The ribbon-helix-helix domain-containing protein from Alphaproteobacteria presents a mixed surface: nonpolar helical side chains lie beside arginines and a polar, lysine-bearing loop. A binder must cover the greasy part without stranding charged or hydrogen-bonding groups away from water. All structures and outcomes here come from computation, and no affinity has been measured.

The target sequence is: MGSFLEDEIKSTLISRNVTVMGRRTSIRLEPDMWKALKEIASREQCTIHDICTLVKMRKKETTSLTAAIRVFMMLYFRAATTEEGHRRASHGSFSVMAKRARLTEEDAAYFSCIKPMPSNNDVSQILRRGNAMGGMRQVNSLSA

The starting binder, a 63-residue minibinder, is: SLSEEDRRLLREFEEAAAALRDFMGDSPILEEFRREFLRRFRENGAKGMESPYEILFQVLQSQ

A model of the two together, with the target as the first chain:
Amino acid sequence: MGSFLEDEIKSTLISRNVTVMGRRTSIRLEPDMWKALKEIASREQCTIHDICTLVKMRKKETTSLTAAIRVFMMLYFRAATTEEGHRRASHGSFSVMAKRARLTEEDAAYFSCIKPMPSNNDVSQILRRGNAMGGMRQVNSLSA
Amino acid sequence: SLSEEDRRLLREFEEAAAALRDFMGDSPILEEFRREFLRRFRENGAKGMESPYEILFQVLQSQ
Repeated sequence: MGSFLEDEIKSTLISRNVTVMGRRTSIRLEPDMWKALKEIASREQCTIHDICTLVKMRKKETTSLTAAIRVFMMLYFRAATTEEGHRRASHGSFSVMAKRARLTEEDAAYFSCIKPMPSNNDVSQILRRGNAMGGMRQVNSLSA
Repeated sequence: SLSEEDRRLLREFEEAAAALRDFMGDSPILEEFRREFLRRFRENGAKGMESPYEILFQVLQSQ
């Protein structure tokens, strides 16, 4: 029973590459989860790559990115179950969603500027700031 | 002690709880998620038990 279920779970996962802070990352999710992620991106007028980057910036370094993406989606849809609920949650703008995520000004600036391709030093600095944010991520909430 | 299936389920729970903590901090929702997962795990073990993500979804729906 468990072995059969594990095989079925593996066979239903879809692996796709997403770009997170300029780096390609492979993520495996069920088809329904990919559809949900695309729905959030469409509603927030951003890309799935933007959402994954936001989640990566918000999570602690030791937290699984895939787990964080799954939980983020659950929180997003809990905040709203209807079109009116989405409006009450102020869904529909990535910049507003990023503000609710309580990113530092430097992390939030990643989304607001057209920048040259980051060098290895720039990427390393962004990743190090994400690690240092681990302690700063003790804020009470992330609005999804 | 714990079976391999038990260890896998606990590991998945820990990942989900860590993610929830990252977003919401030490909140009543996190405590309810931990309490409900552990209650079900103690009563049933991993065999036939819902995934931690299904349990979290149910906890969030009850809010």

In the starting model, binder helices 1 and 3 lie against target A67, A68, V71, F72, M74 and L75, with target R58, K59, K60, T63, R70 and R78 nearby. Each trial is compared with the baseline, the best design so far.

## Trial 1: positions 23 and 56

Changing F to L at position 23 and L to A at position 56 likely makes a far poorer binder. In the baseline, binder F23 on helix 1 rests against target R58, A68, V71, F72 and L75, while binder L56 on helix 3 covers target V71 and M74. Both mutations remove nonpolar bulk, which may leave the interface underfilled. The variant has no reliable docked structure, and the blame cannot be divided.

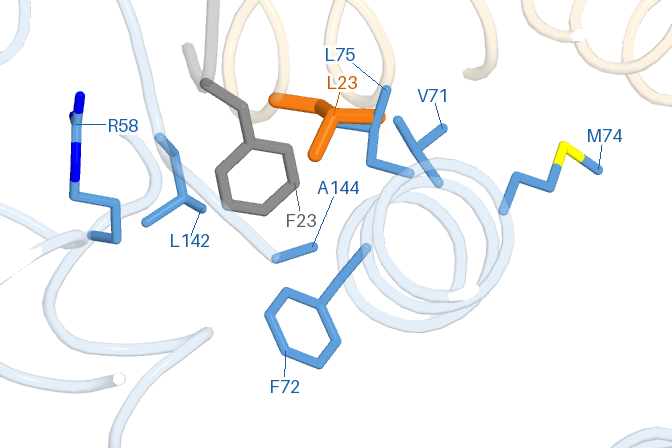
F to L at position 23, overlaid on the baseline pose near target R58, V71, F72 and L75, with the old side chain gray, the new one orange and target residues blue. Only one of the repeated predictions is pictured each time, with dashes for its possible hydrogen bonds; a bond that most other predictions lack is treated as absent in the text.

## Trial 2: positions 19 and 60

In simulations, the variant with A to R at position 19 and L to E at position 60 binds far less favorably. Binder A19 on helix 1 fits against target A67, A68 and V71, and binder L60 on helix 3 against target M74, L75 and R78. Arginine may be too large for the first site, and glutamate brings charge to the greasy part of the second. No credible complex emerges.

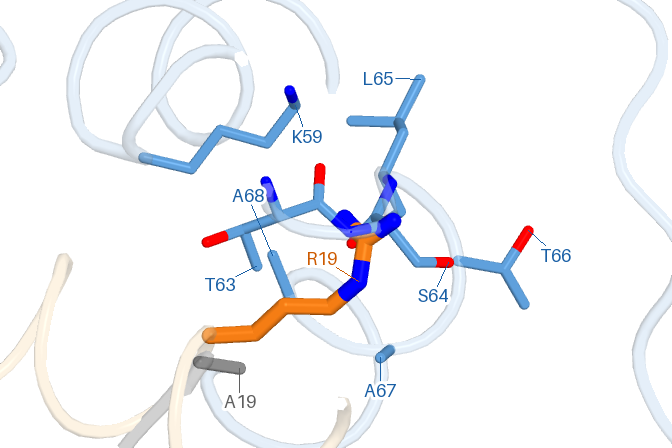
A to R at position 19, overlaid on the baseline pose near target S64, A67 and A68.

## Trial 3: positions 21 and 26

In silico, R to E at position 21 and D to E at position 26 should raise affinity. Neither binder position, on helix 1 and the following loop respectively, touches the target steadily before or after. A more negative binder might suit this basic site, but the contacts do not explain the gain. Both mutations enter the baseline.

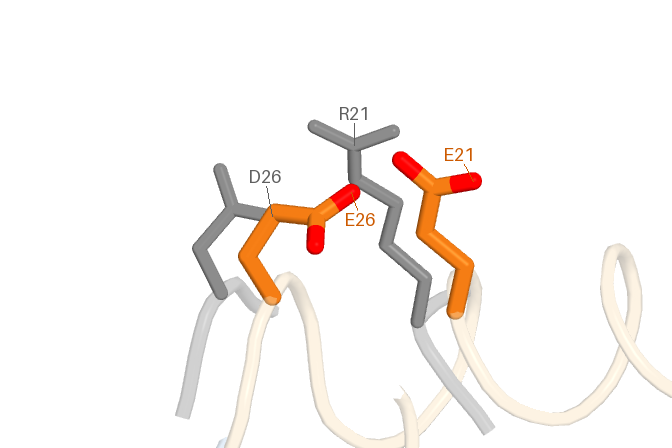
R to E at position 21 and D to E at position 26, with no target residue close enough to draw.

## Trial 4: positions 20 and 53

Consider L to V at position 20 and Y to E at position 53, which are predicted to worsen binding greatly. Binder L20 on helix 1 reaches target V71 and L75, and binder Y53 on helix 3 lies against target A67, R70 and M74. Valine is shorter and less suited to helices, while glutamate could pair with the arginine but lacks the ring's broad surface. Either might explain why the model finds no convincing placement.

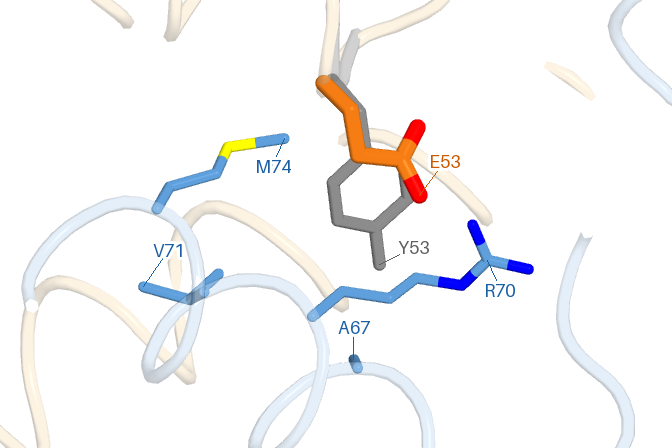
Y to E at position 53, overlaid on the baseline pose near target A67, R70 and M74.

## Trial 5: positions 53 and 60

Following Y to F at position 53 and L to E at position 60, the binder is expected to bind far less tightly. Phenylalanine keeps the ring that meets target R70 and M74, dropping only the hydroxyl. Glutamate again replaces the leucine covering target M74 and L75. With the docking uncertain, this recurring charge is a suspect, though the hydroxyl may matter too.

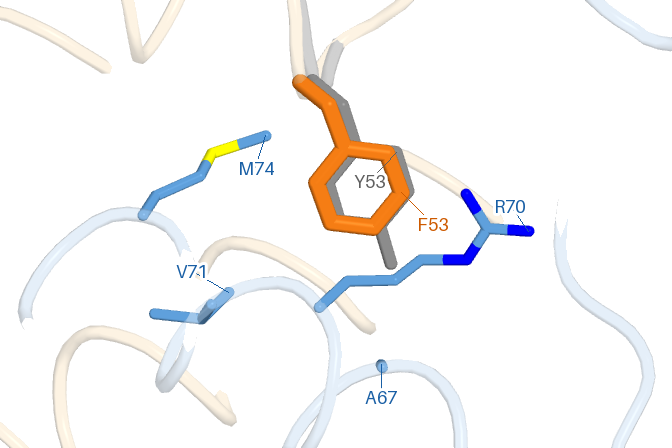
Y to F at position 53, overlaid on the baseline pose near target A67, R70 and M74.

## Trial 6: positions 22 and 53

With D to E at position 22 and Y to F at position 53, the modelled binder grips the target far worse. Binder D22 on helix 1 hydrogen bonds to target T63 and the backbone of target K60. Such bonds depend on precise distances, so an extra methylene could disrupt them despite preserving the charge. No dependable pose remains, and the loss of the tyrosine hydroxyl again clouds the cause.

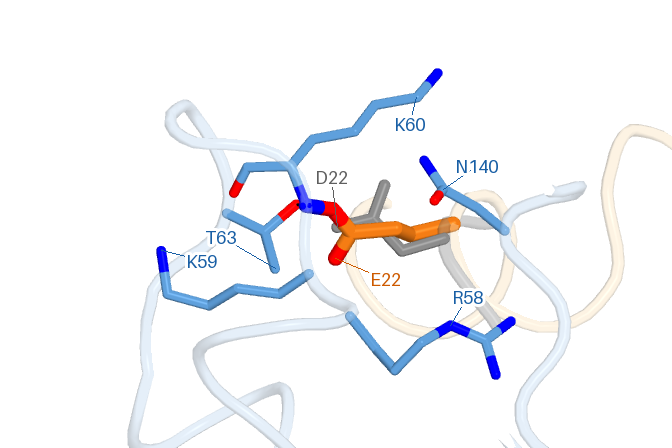
D to E at position 22, near target R58, K59, K60 and T63.

## Trial 7: positions 24 and 57

Changing M to S at position 24 and F to M at position 57 likely makes a better binder. At the end of binder helix 1, M24 leans on target L75, which S24 only grazes. On binder helix 3, F57 merely brushes target M74, whereas M57 settles against it. Binder Y53 also loses contact with target A67. The flexible methionine may fit better than the ring, but neither mutation is tested alone. Both are carried forward.

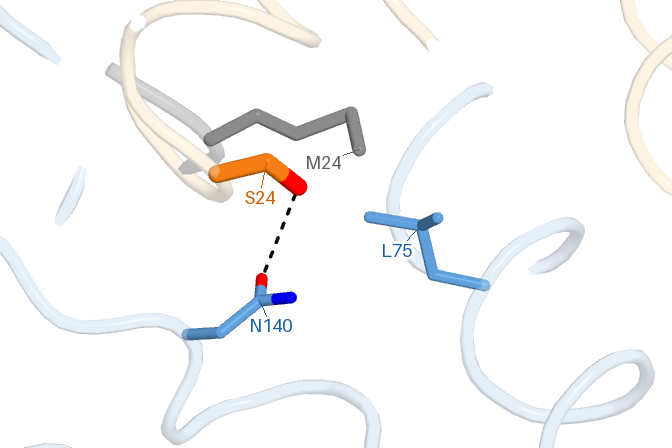
M to S at position 24, near target L75 and N140.

## Trial 8: positions 19 and 23

In simulations, the variant with A to S at position 19 and F to Q at position 23 binds far less favorably. Binder A19 and F23 both cover target A68 and V71, and F23 extends to target F72 and L75. These hydrocarbon side chains cannot replace the water that a buried hydroxyl or amide gives up, which may be why no trustworthy complex appears.

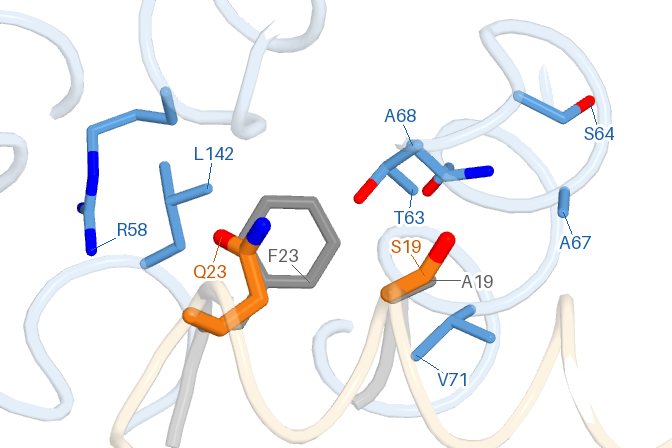
A to S at position 19 and F to Q at position 23, overlaid on the baseline pose near target R58, A68 and V71.

## Trial 9: positions 20 and 53

In silico, L to W at position 20 and Y to V at position 53 should sharply lower affinity. Tryptophan may crowd the space that binder L20 occupies beside target V71 and L75, while valine may fall short of target R70 and M74. The variant's placement is too uncertain to confirm either idea.

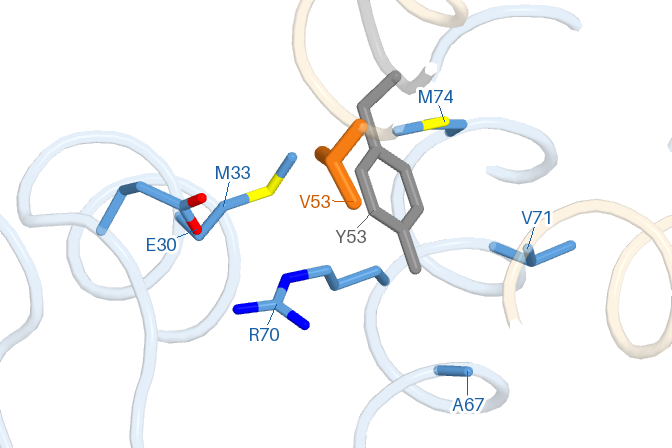
Y to V at position 53, near target A67, R70, V71 and M74.

## Trial 10: positions 22 and 60

Consider D to Q at position 22 and L to A at position 60, which are predicted to worsen binding greatly. Glutamine lengthens and neutralizes the side chain bonded to target K60 and T63. Alanine removes most of the one covering target M74, L75 and R78. A polar anchor and a nonpolar one are probably both weakened, and no firm pose results.

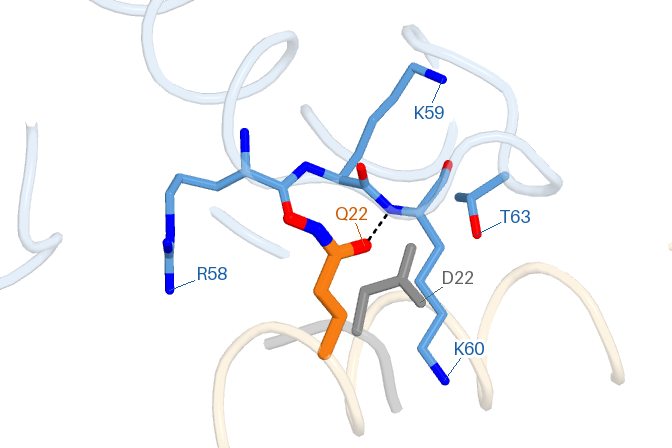
D to Q at position 22, near target R58, K59, K60 and T63.

## Trial 11: positions 4 and 5

Following E to H at position 4 and E to I at position 5, the binder is expected to bind far less tightly. Neither glutamate has a lasting target contact, so the contacts cannot explain the loss of a reliable complex. Acidic residues often stabilize the start of a helix, and removing these may unsettle binder helix 1 or reduce attraction to the basic site.

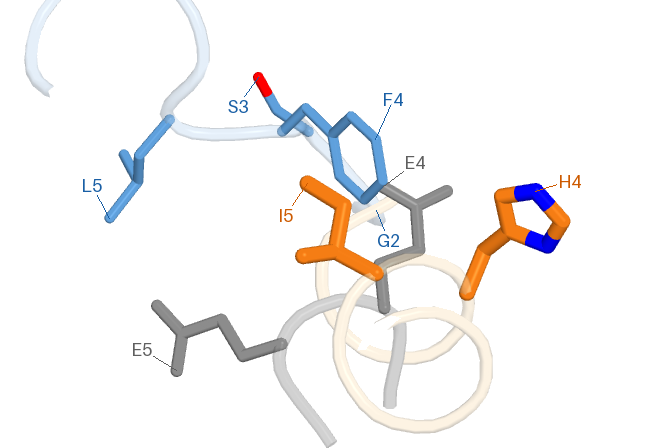
E to H at position 4 and E to I at position 5, overlaid on the baseline pose near target G2, S3, F4 and L5.

## Trial 12: positions 23 and 57

With F to L at position 23 and M to H at position 57, the modelled binder grips the target better. Binder L23 retains the ring's contacts with target R58, A68, V71, F72 and L75, loses target L142, and gains a backbone hydrogen bond to target R58. Binder H57 gives up the contact with target M74, while binder A19 regains target A67. Both mutations join the baseline, with the credit undivided.

Leucine can evidently serve at position 23. This casts suspicion on the alanine at position 56 in trial 1, although the background has since changed.

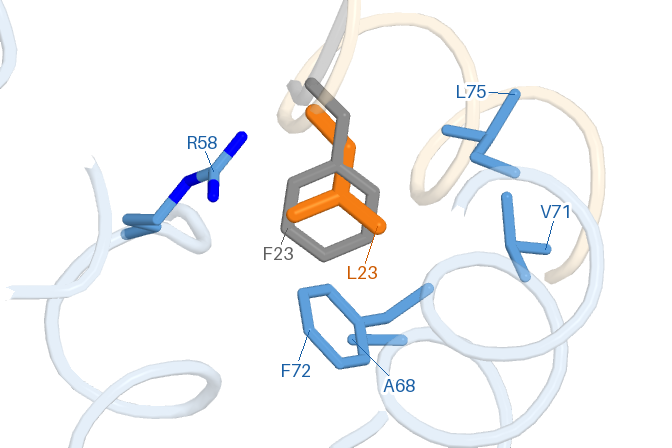
F to L at position 23, with the old binder overlaid on the new pose, near target R58, A68, V71, F72 and L75.

## Trial 13: positions 29 and 49

Changing I to L at position 29 and M to S at position 49 likely makes a far poorer binder. Neither original residue, on binder helix 2 and a loop respectively, contacts the target steadily. Binder L29 just skims target L75 and R78, and S49 stays clear. The pose shifts, separating binder L23 from target L75 and binder L56 from target V71. Altered packing within the binder is a possible cause.

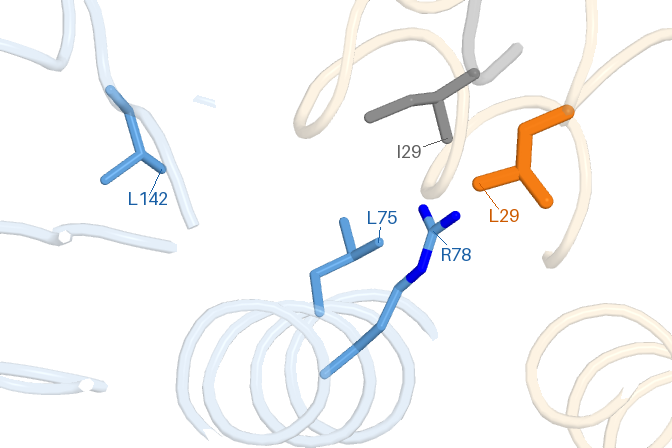
I to L at position 29, near target L75, R78 and L142.

## Trial 14: positions 28 and 43

In simulations, the variant with P to E at position 28 and E to K at position 43 binds about as favorably as the baseline. Both sit on binder helix 2, without steady target contacts, yet the pose moves. Binder E26 gains a salt bridge to target R78, and binder S24 meets target L75. Binder A19 leaves target A68, and binder L20 and L23 leave target L75. The exchanges seem to cancel, and the baseline stands.

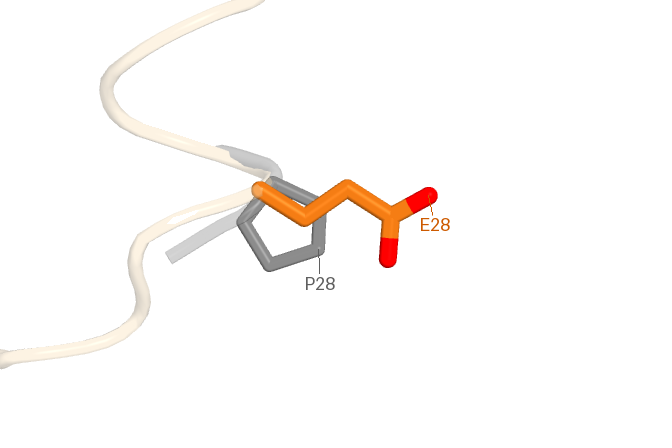
P to E at position 28, with the old binder overlaid on the new pose and no target residue close enough to draw.

## Trial 15: positions 8 and 28

In silico, R to A at position 8 and P to E at position 28 should scarcely alter affinity. Position 8, on binder helix 1, also makes no steady target contact. The pose shifts with the same losses as in trial 14, perhaps offset as binder D22 forms a salt bridge and backbone hydrogen bond with target R58 and binder S24 meets target L75. Neither mutation is kept.

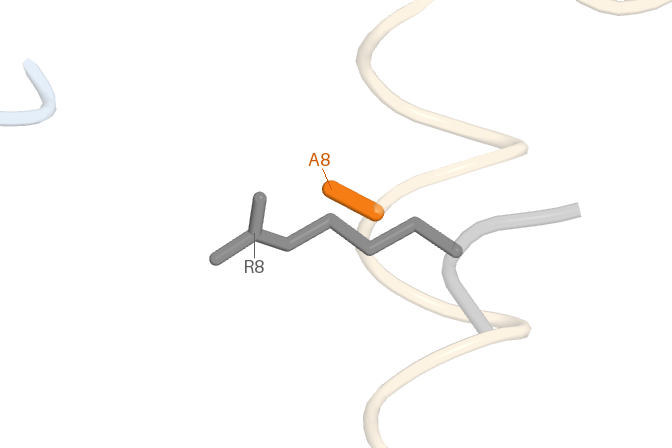
R to A at position 8, with no target residue close enough to draw.

## Trial 16: positions 8 and 43

Consider R to A at position 8 and E to K at position 43, which are predicted to leave binding about the same. Both stay off the interface. A shifted pose again trades those contacts with target A68 and L75 for a salt bridge between binder E26 and target R78. A new ion pair need not bring a net gain, and the baseline is retained.

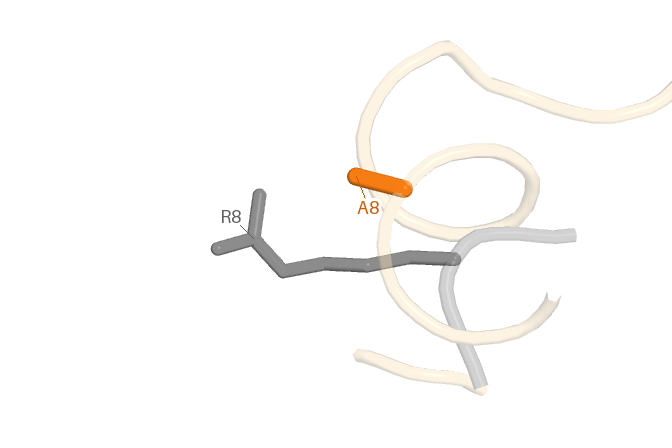
R to A at position 8, with no target residue near enough to appear.

## Trial 17: positions 53 and 56

Following Y to F at position 53 and L to F at position 56, the binder is expected to bind far less tightly. These helix 3 positions share target M74, and a rigid ring may not fit where binder L56 meets target V71. No believable complex is found. Every variant with F53 has fared badly, but always with a second mutation, so the hydroxyl's role stays unresolved.

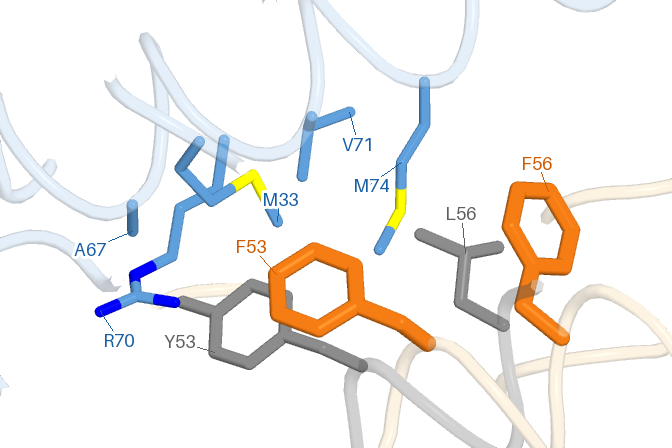
Y to F at position 53 and L to F at position 56, overlaid on the baseline pose near target R70, V71 and M74.

## Trial 18: positions 16 and 19

With A to Q at position 16 and A to E at position 19, the modelled binder grips the target far worse. On binder helix 1, A16 lightly touches target V71, and A19 nestles against target A67, A68 and V71. Longer, polar side chains may hold the helices apart, though there is no secure pose to inspect.

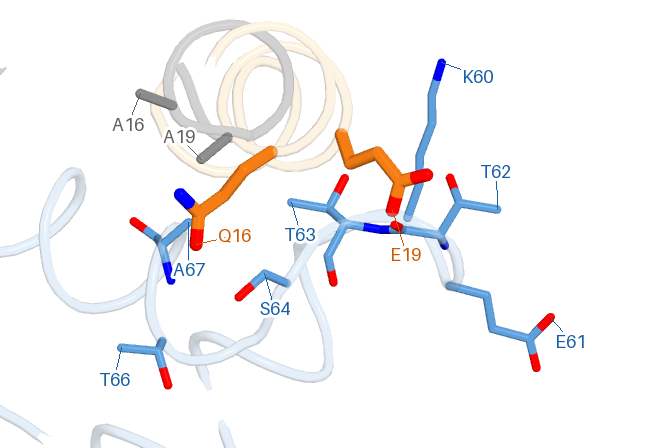
A to Q at position 16 and A to E at position 19, overlaid on the baseline pose near target T63, S64 and A67.

## The resulting design

The best design is the baseline from trial 12, carrying E21, L23, S24, E26 and H57. It is predicted to bind far better than the start, with a confidently modelled interface.

Its sequence is: SLSEEDRRLLREFEEAAAALEDLSGESPILEEFRREFLRRFRENGAKGMESPYEILHQVLQSQ

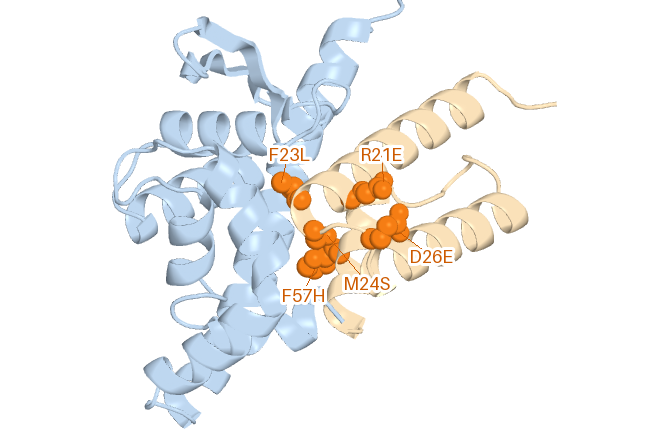
The final complex, with the target pale blue, the binder pale orange and side chains that differ from the start as orange spheres.

## What this target wants

The predictions favor a closely fitted nonpolar surface over target A68, V71, F72, M74 and L75. On the binder, that means a small alanine at 19 and leucines at 20, 23, 56 and 60, with phenylalanine also workable at 23. At the margins, they favor binder Y53 against target R70 and M74, and the short carboxylate of binder D22 bonded to target T63 and the K60 backbone.

They disfavor polar or charged groups in the nonpolar patch, resizing its leucines, and lengthening D22. Binder positions 8, 28 and 43 appear tolerant, but distance from the target is no guarantee, as the pairs at 4 and 5 and at 29 and 49 show. Because every mutation came with a partner, each single-position preference remains an inference.